Engineer: The target is the bacterial selenium delivery protein YdfZ: MKIYDRNRNALTPGQRVMIAATGAVDFLKEAHTDNLTPYQAEHEKCVLLANSREQYAPIELIRLG

The starting design is an antibody Fv, numbered sequentially along each chain: VH: QVQLVQSGAEVKKPGASVKVSCKASGYTFTSHNIHWVRQAPGQGLEWIGYILPKSGYTYYNQKFKNRVTMTRDTSTSTAYMELSRLRSEDTAVYYCARVKFDDSGYGSAFDIWGQGTTLTVSS VL: DIQMTQSPSSLSASVGDRVTITCKASQSLSYEGYNDLNWYQQKPGKAPKLLIYAASTLQSGVPSRFSGSGSGTDFTLTISPVQAEDFATYYCQQLLDFRGTFGAGTKLELK

Predicted structure:
């Protein structure tokens, strides 16, 4: 299943992203959407970033590169 | 035919840990996500977290995130939940439940539940 | 986070009655015209049992005297006519965000 940032840009591992709420920059490490609905895949905390221990929803991110 | 069978009742002292198992049968284990829910005596249902059995990815209710670990073994079709640093407030029945989608693929529900595992935490 | 408010907390009924139970979400559960709202029945000492999913779709094997209605934030479970085996506790649940928030429950008791 494809995942998208808040601006509908496709997200894939390795892409540079910004956390919309804080402006912090990081890299997308993993996204886990196994057996989720389309809504869940955009809004559920299914994303890991390379330099954070927090889990993020795709809609909380802005693709930078 | 489709079922989730949980491990037996546990009695623990405060500060200990418990690991509950949930064995799936009658369906492809990695095709359905698993949630864990608990119910204290006389209380409602409280969501603990989920595991995506295909990847092993987990997400926990923030209330439990520092004390709960969910794992699975795809070779035995079994999900596990471990709760550490037990308190008397953790006395509850613990359920695993699998998720199904409705025919549209937009709705989801817990269609199959395990029988529950009673945990008693007392001095 | 999505909060679920369920009412009443308990009610008494006789066999043959029509009862309604309501559930209100703190935000809309609708996505693409579908509502991710579920109803469960639980009897003492037993696991919950799915009755209704997607707000109004009857789970296989559940009697047609159970029905669900509503959309957005306001949902209703109706039992008509109530049978002796229907005395139990009923829970609504949203699963829109996959974090599974339950209402507090409604105990249906024999009058």
């Amino acid at each position: 299943m494809k995942i998208y940032d808040r601006n509908r840009n496709a997200l894939t591992p390795g892409q540079r992203v910004m956390i919309a709420a804080t402006g912090a920059v990081d890299f997308l490490k993993e996204a886990h959407t196994d057996n989720l609905t389309p809504y869940q895949a955009e809004h559920e905390k299914c994303v890991l970033l390379a330099n954070s221990r927090e889990q993020y929803a795709p809609i909380e991110l802005i693709r930078l590169g | 035919q489709v079922q989730l069978v949980q491990s037996g009742a546990e009695v623990k002292k405060p500060g200990a840990s418990v690991k509950v198992s949930c064995k799936a049968s009658g369906y492809t284990f990695t095709s359905h996500n698993i949630h864990w829910v608990r119910q204290a005596p006389g209380q409602g249902l409280e969501w603990i977290g989920y595991i995506l059995p295909k990847s092993g990815y987990t997400y926990y209710n923030q209330k439990f995130k520092n004390r709960v670990t969910m794992t699975r073994d795809t070779s035995t079709s079994t999900a596990y939940m471990e709760l550490s640093r037990l308190r008397s407030e953790d006395t509850a029945v613990y359920y695993c439940a699998r998720v199904k989608f409705d025919d549209s693929g937009y709705g989801s529900a817990f269609d199959i539940w395990g029988q529950g595992t009673t945990l008693t935490v007392s001095s | 986070d999505i909060q679920m408010t369920q009412s009443p907390s308990s009610l008494s009924a006789s066999v043959g009655d029509r009862v309604t139970i309501t559930c209100k979400a703190s935000q809309s559960l609708s996505y693409e015209g579908y509502n991710d709202l579920n109803w469960y029945q639980q009897k003492p000492g037993k696991a919950p049992k799915l009755l209704i999913y997607a707000a109004s779709t009857l789970q296989s094997g559940v009697p047609s005297r159970f029905s669900g209605s509503g959309s957005g934030t306001d949902f209703t479970l109706t039992i008509s006519p109530v049978q002796a085996e229907d005395f139990a506790t009923y829970y609504c649940q949203q699963l829109l965000d996959f974090r599974g928030t339950f209402g507090a429950g409604t105990k249906l008791e024999l009058k």

How does it sit on the target?

Analyst: Every structure and outcome here comes from prediction, not from an assay. Heavy CDR-H1 hydrogen bonds to the target loop at Asp34 and Asn35, while CDR-H2 covers Asp34 and the neighboring strands. Heavy CDR-H3 follows the target from Asn35 to Gln40. The light chain meets the target helix at Pro38, Tyr39 and Gln40, and forms a salt bridge with target Glu44.

Engineer: What happens with heavy Ser108 to His plus light Leu96 to Trp?

Analyst: This variant scores far below the start. Originally, heavy Ser108 in CDR-H3 hydrogen bonds to target Gln40, and light Leu96 in CDR-L3 rests against target Tyr39. Neither replacement can be placed reliably. Both are larger, so crowding is plausible, but their effects cannot be separated.

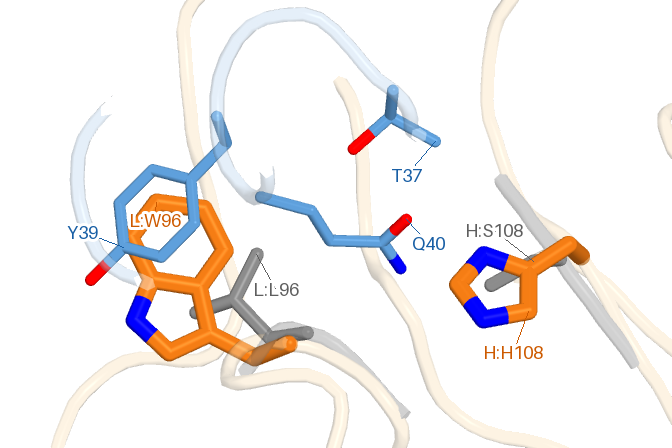
Heavy Ser108 to His and light Leu96 to Trp, laid onto the earlier pose near target Thr37, Tyr39 and Gln40, with old side chains gray, new ones orange and target residues blue. These views use one predicted model apiece and draw its polar contacts as dashes; the description keeps to bonds found in a majority of the models.

Engineer: And light Arg99 to Tyr, in CDR-L3?

Analyst: It scores about level with the start, so Arg stays. Tyr still touches target Glu44 but loses the salt bridge. The light Phe98 backbone gains a hydrogen bond to that glutamate, which may compensate, although light Asp97 now brings a like charge close.

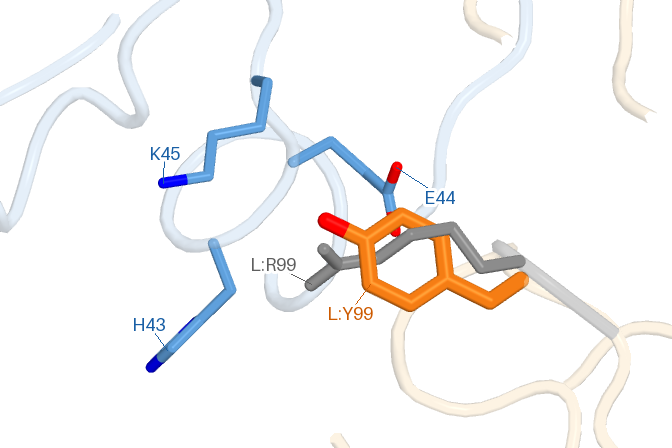
Light Arg99 to Tyr, with target His43, Glu44 and Lys45.

Engineer: What about heavy Tyr57 to Lys, in CDR-H2?

Analyst: The modelled interface deteriorates. Tyr lies across target His32, Lys45, Cys46, Leu48 and Gln55, hydrogen bonding to Gln55 and the Lys45 backbone. The position of the new Lys is uncertain, but a positive charge may be unwelcome beside target Lys45.

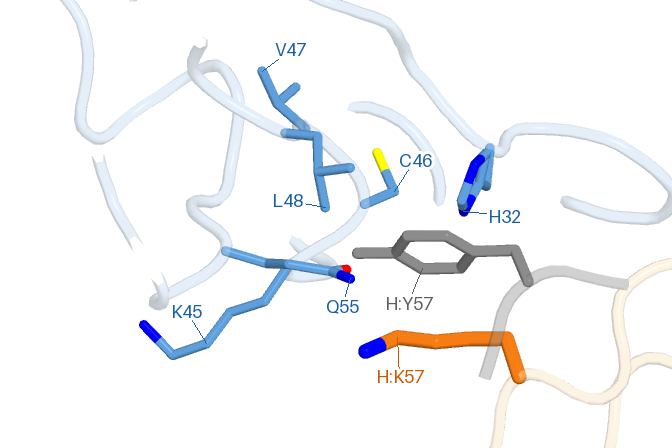
Heavy Tyr57 to Lys, with target His32, Lys45, Leu48 and Gln55.

Engineer: How does light Tyr31 to Arg fare?

Analyst: The calculation strongly disfavors it. This CDR-L1 tyrosine sits against target Pro38 and Tyr39, whereas Arg has no dependable placement. Those two rings probably suit an aromatic partner better than a flexible, charged one.

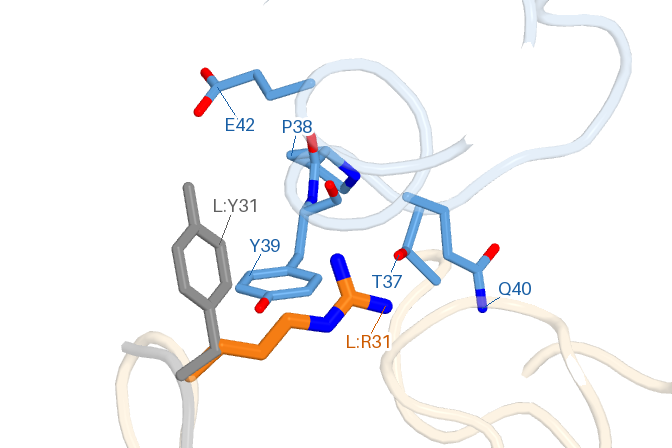
Light Tyr31 to Arg, laid onto the earlier pose near target Pro38, Tyr39 and Glu42.

Engineer: What does heavy Tyr57 to Gln do?

Analyst: The predicted effect is roughly neutral, and Tyr stays. Gln covers less surface but still touches target His32 and hydrogen bonds to target Gln55. Nearby contacts shift too, but the result suggests that these interactions matter more than the ring itself.

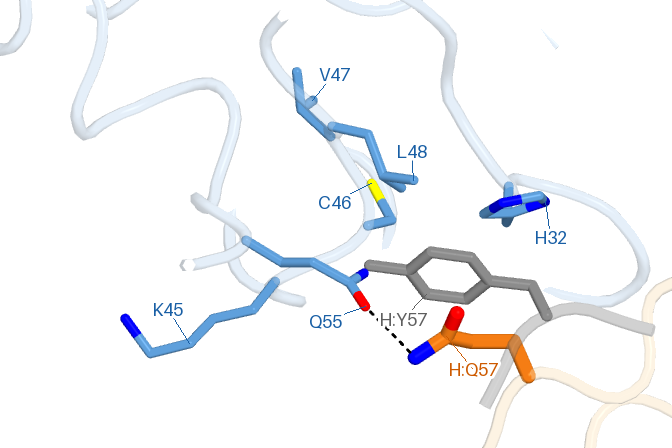
Heavy Tyr57 to Gln, with target His32, Lys45, Leu48 and Gln55.

Engineer: And light Leu96 to Phe?

Analyst: It scores far below the start. Leu contacts target Tyr39, and the prediction cannot settle where Phe goes. Since both are hydrophobic, size or shape is the likelier problem.

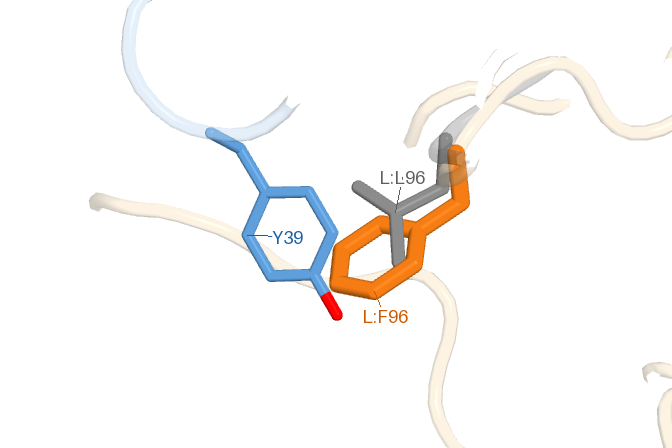
Light Leu96 to Phe, laid onto the earlier pose beside target Tyr39.

Engineer: What about heavy Asn33 to Arg with light Tyr31 to Asn?

Analyst: The predicted effect is negative. Heavy Asn33 in CDR-H1 hydrogen bonds to the backbone of target Asp34 and Asn35, while light Tyr31 leans on the target helix. Neither new residue is positioned with confidence, and disrupting either contact could be responsible.

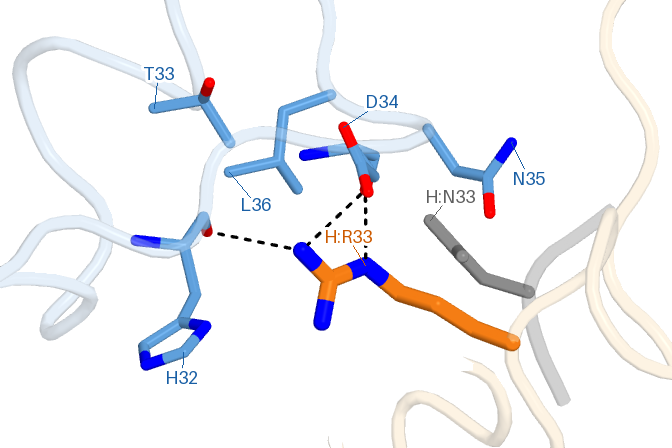
Heavy Asn33 to Arg, with target His32 through Leu36.

Engineer: How about heavy Phe101 to Ile, in CDR-H3?

Analyst: The modelled interface improves, making this the running best. Phe touches target Asn35, Leu36 and Thr37, while Ile keeps only Asn35. Heavy Ser55 gains a hydrogen bond to target His32, and some contacts with target Asp34 and Glu44 disappear. A smaller, branched residue may fit this loop more easily, but the contacts do not clearly explain the gain.

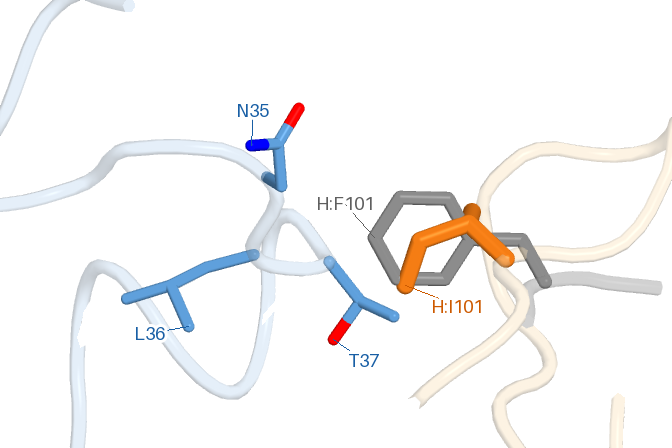
Heavy Phe101 to Ile, with target Asn35, Leu36 and Thr37.

Engineer: From there, what about heavy Ile101 to Leu with heavy Gly105 to Trp?

Analyst: The pair scores below the running best. Leu touches target Asn35 as Ile does. Gly105, also in CDR-H3, grazes target Thr37 and Pro38, and Trp adds only glancing contact with target Met1 and Leu36. The cost could lie in altered branching or in losing glycine's flexibility.

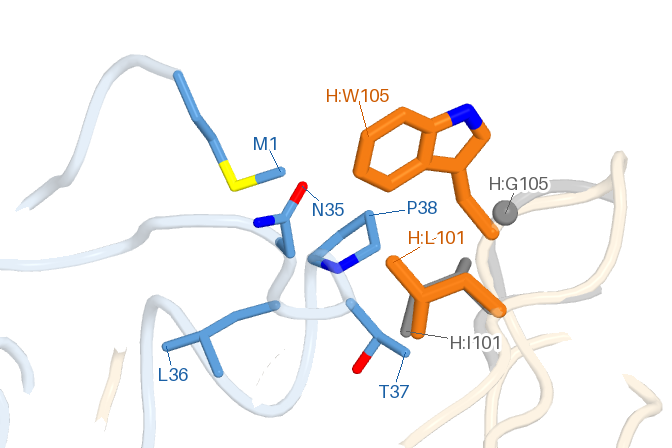
Heavy Ile101 to Leu and Gly105 to Trp, with target Met1 and Asn35 through Pro38.

Engineer: What does light Leu96 to Tyr give?

Analyst: The modelled interface deteriorates sharply. Tyr lies against target Tyr39 just as Leu does, so the contacts offer no explanation. Still, variants carrying Trp, Phe or Tyr here all fall far behind, suggesting that the site tolerates aromatic bulk poorly.

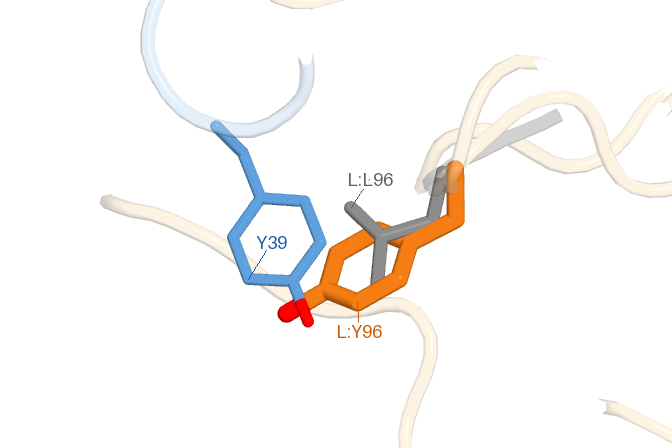
Light Leu96 to Tyr, with target Tyr39.

Engineer: And heavy Tyr57 to Phe with light Phe98 to Pro?

Analyst: That combination is disfavored by the calculation. Heavy Phe57 keeps the ring's packing but, lacking a hydroxyl, loses the hydrogen bonds to target Lys45 and Gln55. In CDR-L3, light Pro98 retains target Gln40 and Glu44 but no longer reaches Leu36. The light Arg99 salt bridge also goes. Any of these losses could contribute.

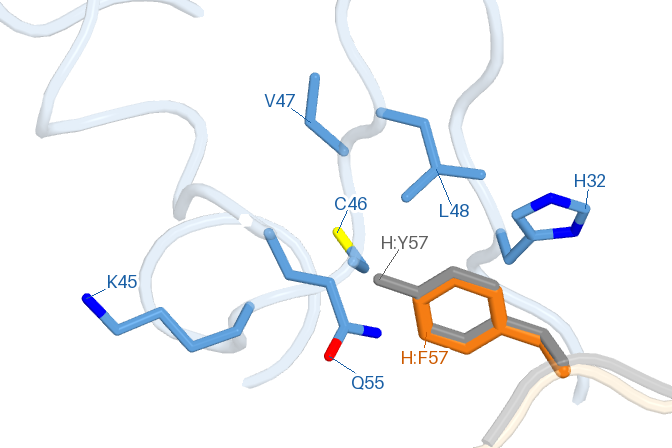
Heavy Tyr57 to Phe, with target His32, Lys45, Leu48 and Gln55.

Engineer: What about light Tyr31 to Phe?

Analyst: The modelled interface is essentially unchanged, so Tyr stays. In the running best, Tyr also hydrogen bonds to target Glu42. Phe gives that up but stays against target Pro38 and Tyr39, implying that the ring does most of the work.

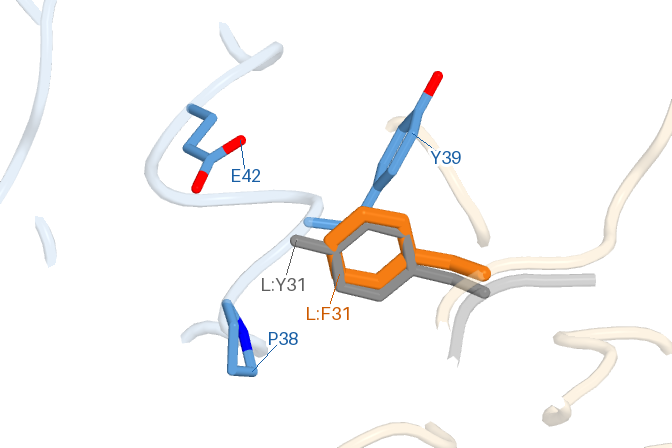
Light Tyr31 to Phe, with target Pro38, Tyr39 and Glu42.

Engineer: How do heavy His32 to Gly and heavy Ser108 to Arg do together?

Analyst: The predicted effect is strongly negative. Heavy His32 in CDR-H1 only brushes target Asn35, while heavy Ser108 hydrogen bonds to target Gln40. Neither replacement has a trustworthy position. Both variants that enlarge Ser108 fare badly, hinting at limited room, but each carries a second mutation.

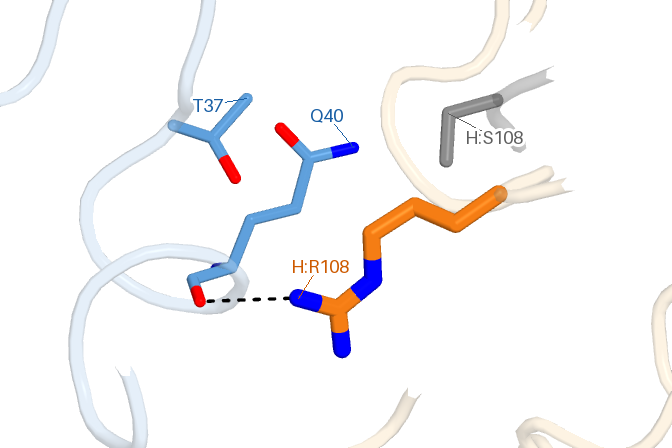
Heavy Ser108 to Arg, with target Thr37 and Gln40.

Engineer: And heavy Gly107 to Thr with light Phe98 to Gln?

Analyst: This variant scores above the running best, and both mutations carry forward. In CDR-H3, heavy Thr107 only skims target Thr37, as Gly does. Light Gln98 preserves Phe's contacts with target Leu36, Gln40 and Glu44, and its backbone adds a hydrogen bond to Glu44. Heavy Ile101 now reaches target Leu36, and heavy Asn33 gains a hydrogen bond to target Asn35 as heavy Ser31 loses one. Gln may suit this partly polar patch, though neither mutation can take sole credit.

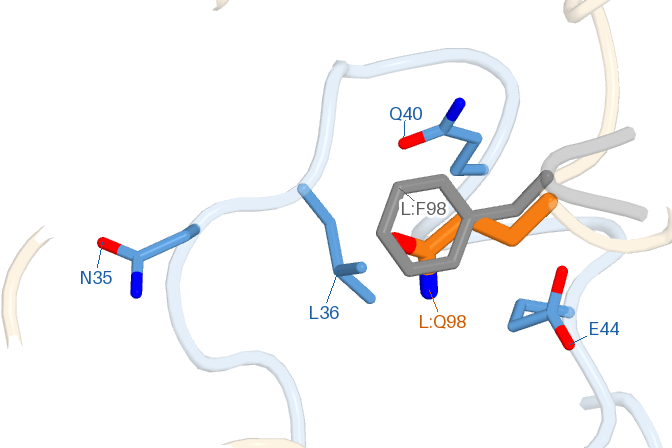
Light Phe98 to Gln, with target Asn35, Leu36, Gln40 and Glu44.

Engineer: What happens with heavy Leu52 to Gln, in CDR-H2?

Analyst: The calculation favors it, and it becomes the running best. Gln lies against target His32 and Asp34 like Leu, but its amide also hydrogen bonds to their backbone. That seems to outweigh losing the hydrogen bond from heavy Tyr50 to target Glu44 and the contact of heavy Lys54 with target Asp34.

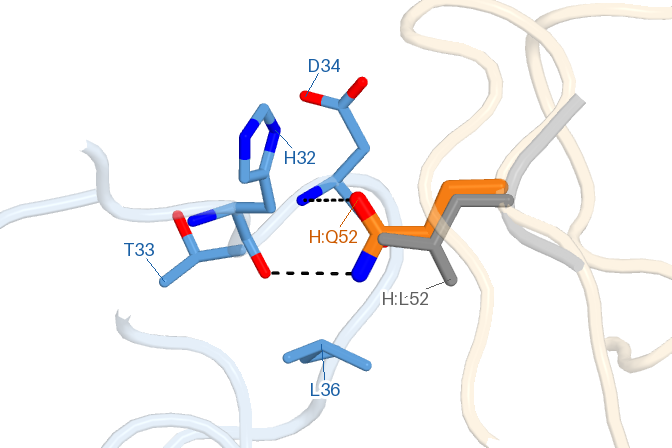
Heavy Leu52 to Gln, with target His32, Thr33, Asp34 and Leu36.

Engineer: And heavy Tyr57 to Thr?

Analyst: It scores far below the running best. Thr hardly reaches target His32 and Gln55, and the tyrosine's packing and hydrogen bonds vanish. Heavy Asn33 and Gln52 also lose their bonds to the target Asp34 backbone. Given that Gln is tolerated here, Thr is probably too short.

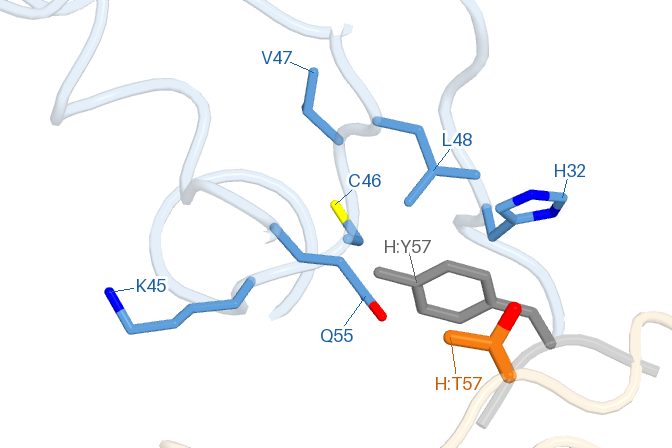
Heavy Tyr57 to Thr, with target His32, Lys45, Leu48 and Gln55.

Engineer: Which design comes out best overall?

Analyst: The one combining heavy Phe101 to Ile, heavy Gly107 to Thr, light Phe98 to Gln and heavy Leu52 to Gln. It scores far above the start, with moderate confidence in its predicted interface. Its sequence is: VH: QVQLVQSGAEVKKPGASVKVSCKASGYTFTSHNIHWVRQAPGQGLEWIGYIQPKSGYTYYNQKFKNRVTMTRDTSTSTAYMELSRLRSEDTAVYYCARVKIDDSGYTSAFDIWGQGTTLTVSS VL: DIQMTQSPSSLSASVGDRVTITCKASQSLSYEGYNDLNWYQQKPGKAPKLLIYAASTLQSGVPSRFSGSGSGTDFTLTISPVQAEDFATYYCQQLLDQRGTFGAGTKLELK

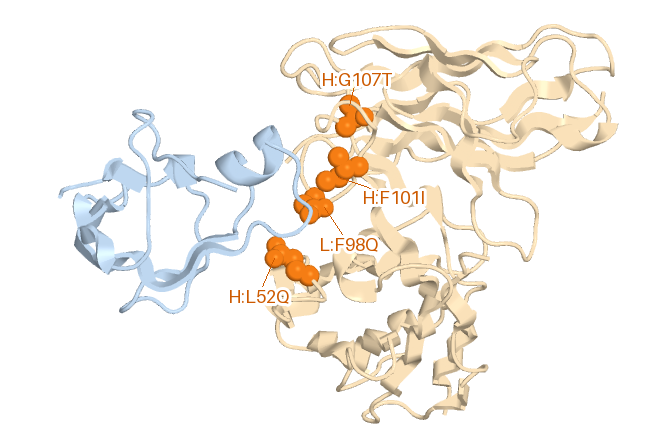
The whole final complex, with the target pale blue, the binder pale orange and side chains that differ from the start as orange spheres.

Engineer: So what does this target want from a binder?

Analyst: Along target His32 to Thr37, the predictions favor amides that hydrogen bond to the backbone, heavy Asn33 and Gln52, with Ile preferred to Phe at heavy 101. At heavy 57 they favor an uncharged residue long enough to touch target His32 and hydrogen bond to target Gln55, either Tyr or Gln. Against the target helix, they favor an aromatic ring at light 31 and Leu at light 96. Light Gln98, facing target Gln40 and Glu44, is favored together with heavy Thr107.

They argue against aromatics at light 96, Arg at light 31, and Lys or Thr at heavy 57. On weaker evidence from paired mutations, they also discourage bulky residues at heavy 33, 105 and 108, and Pro at light 98.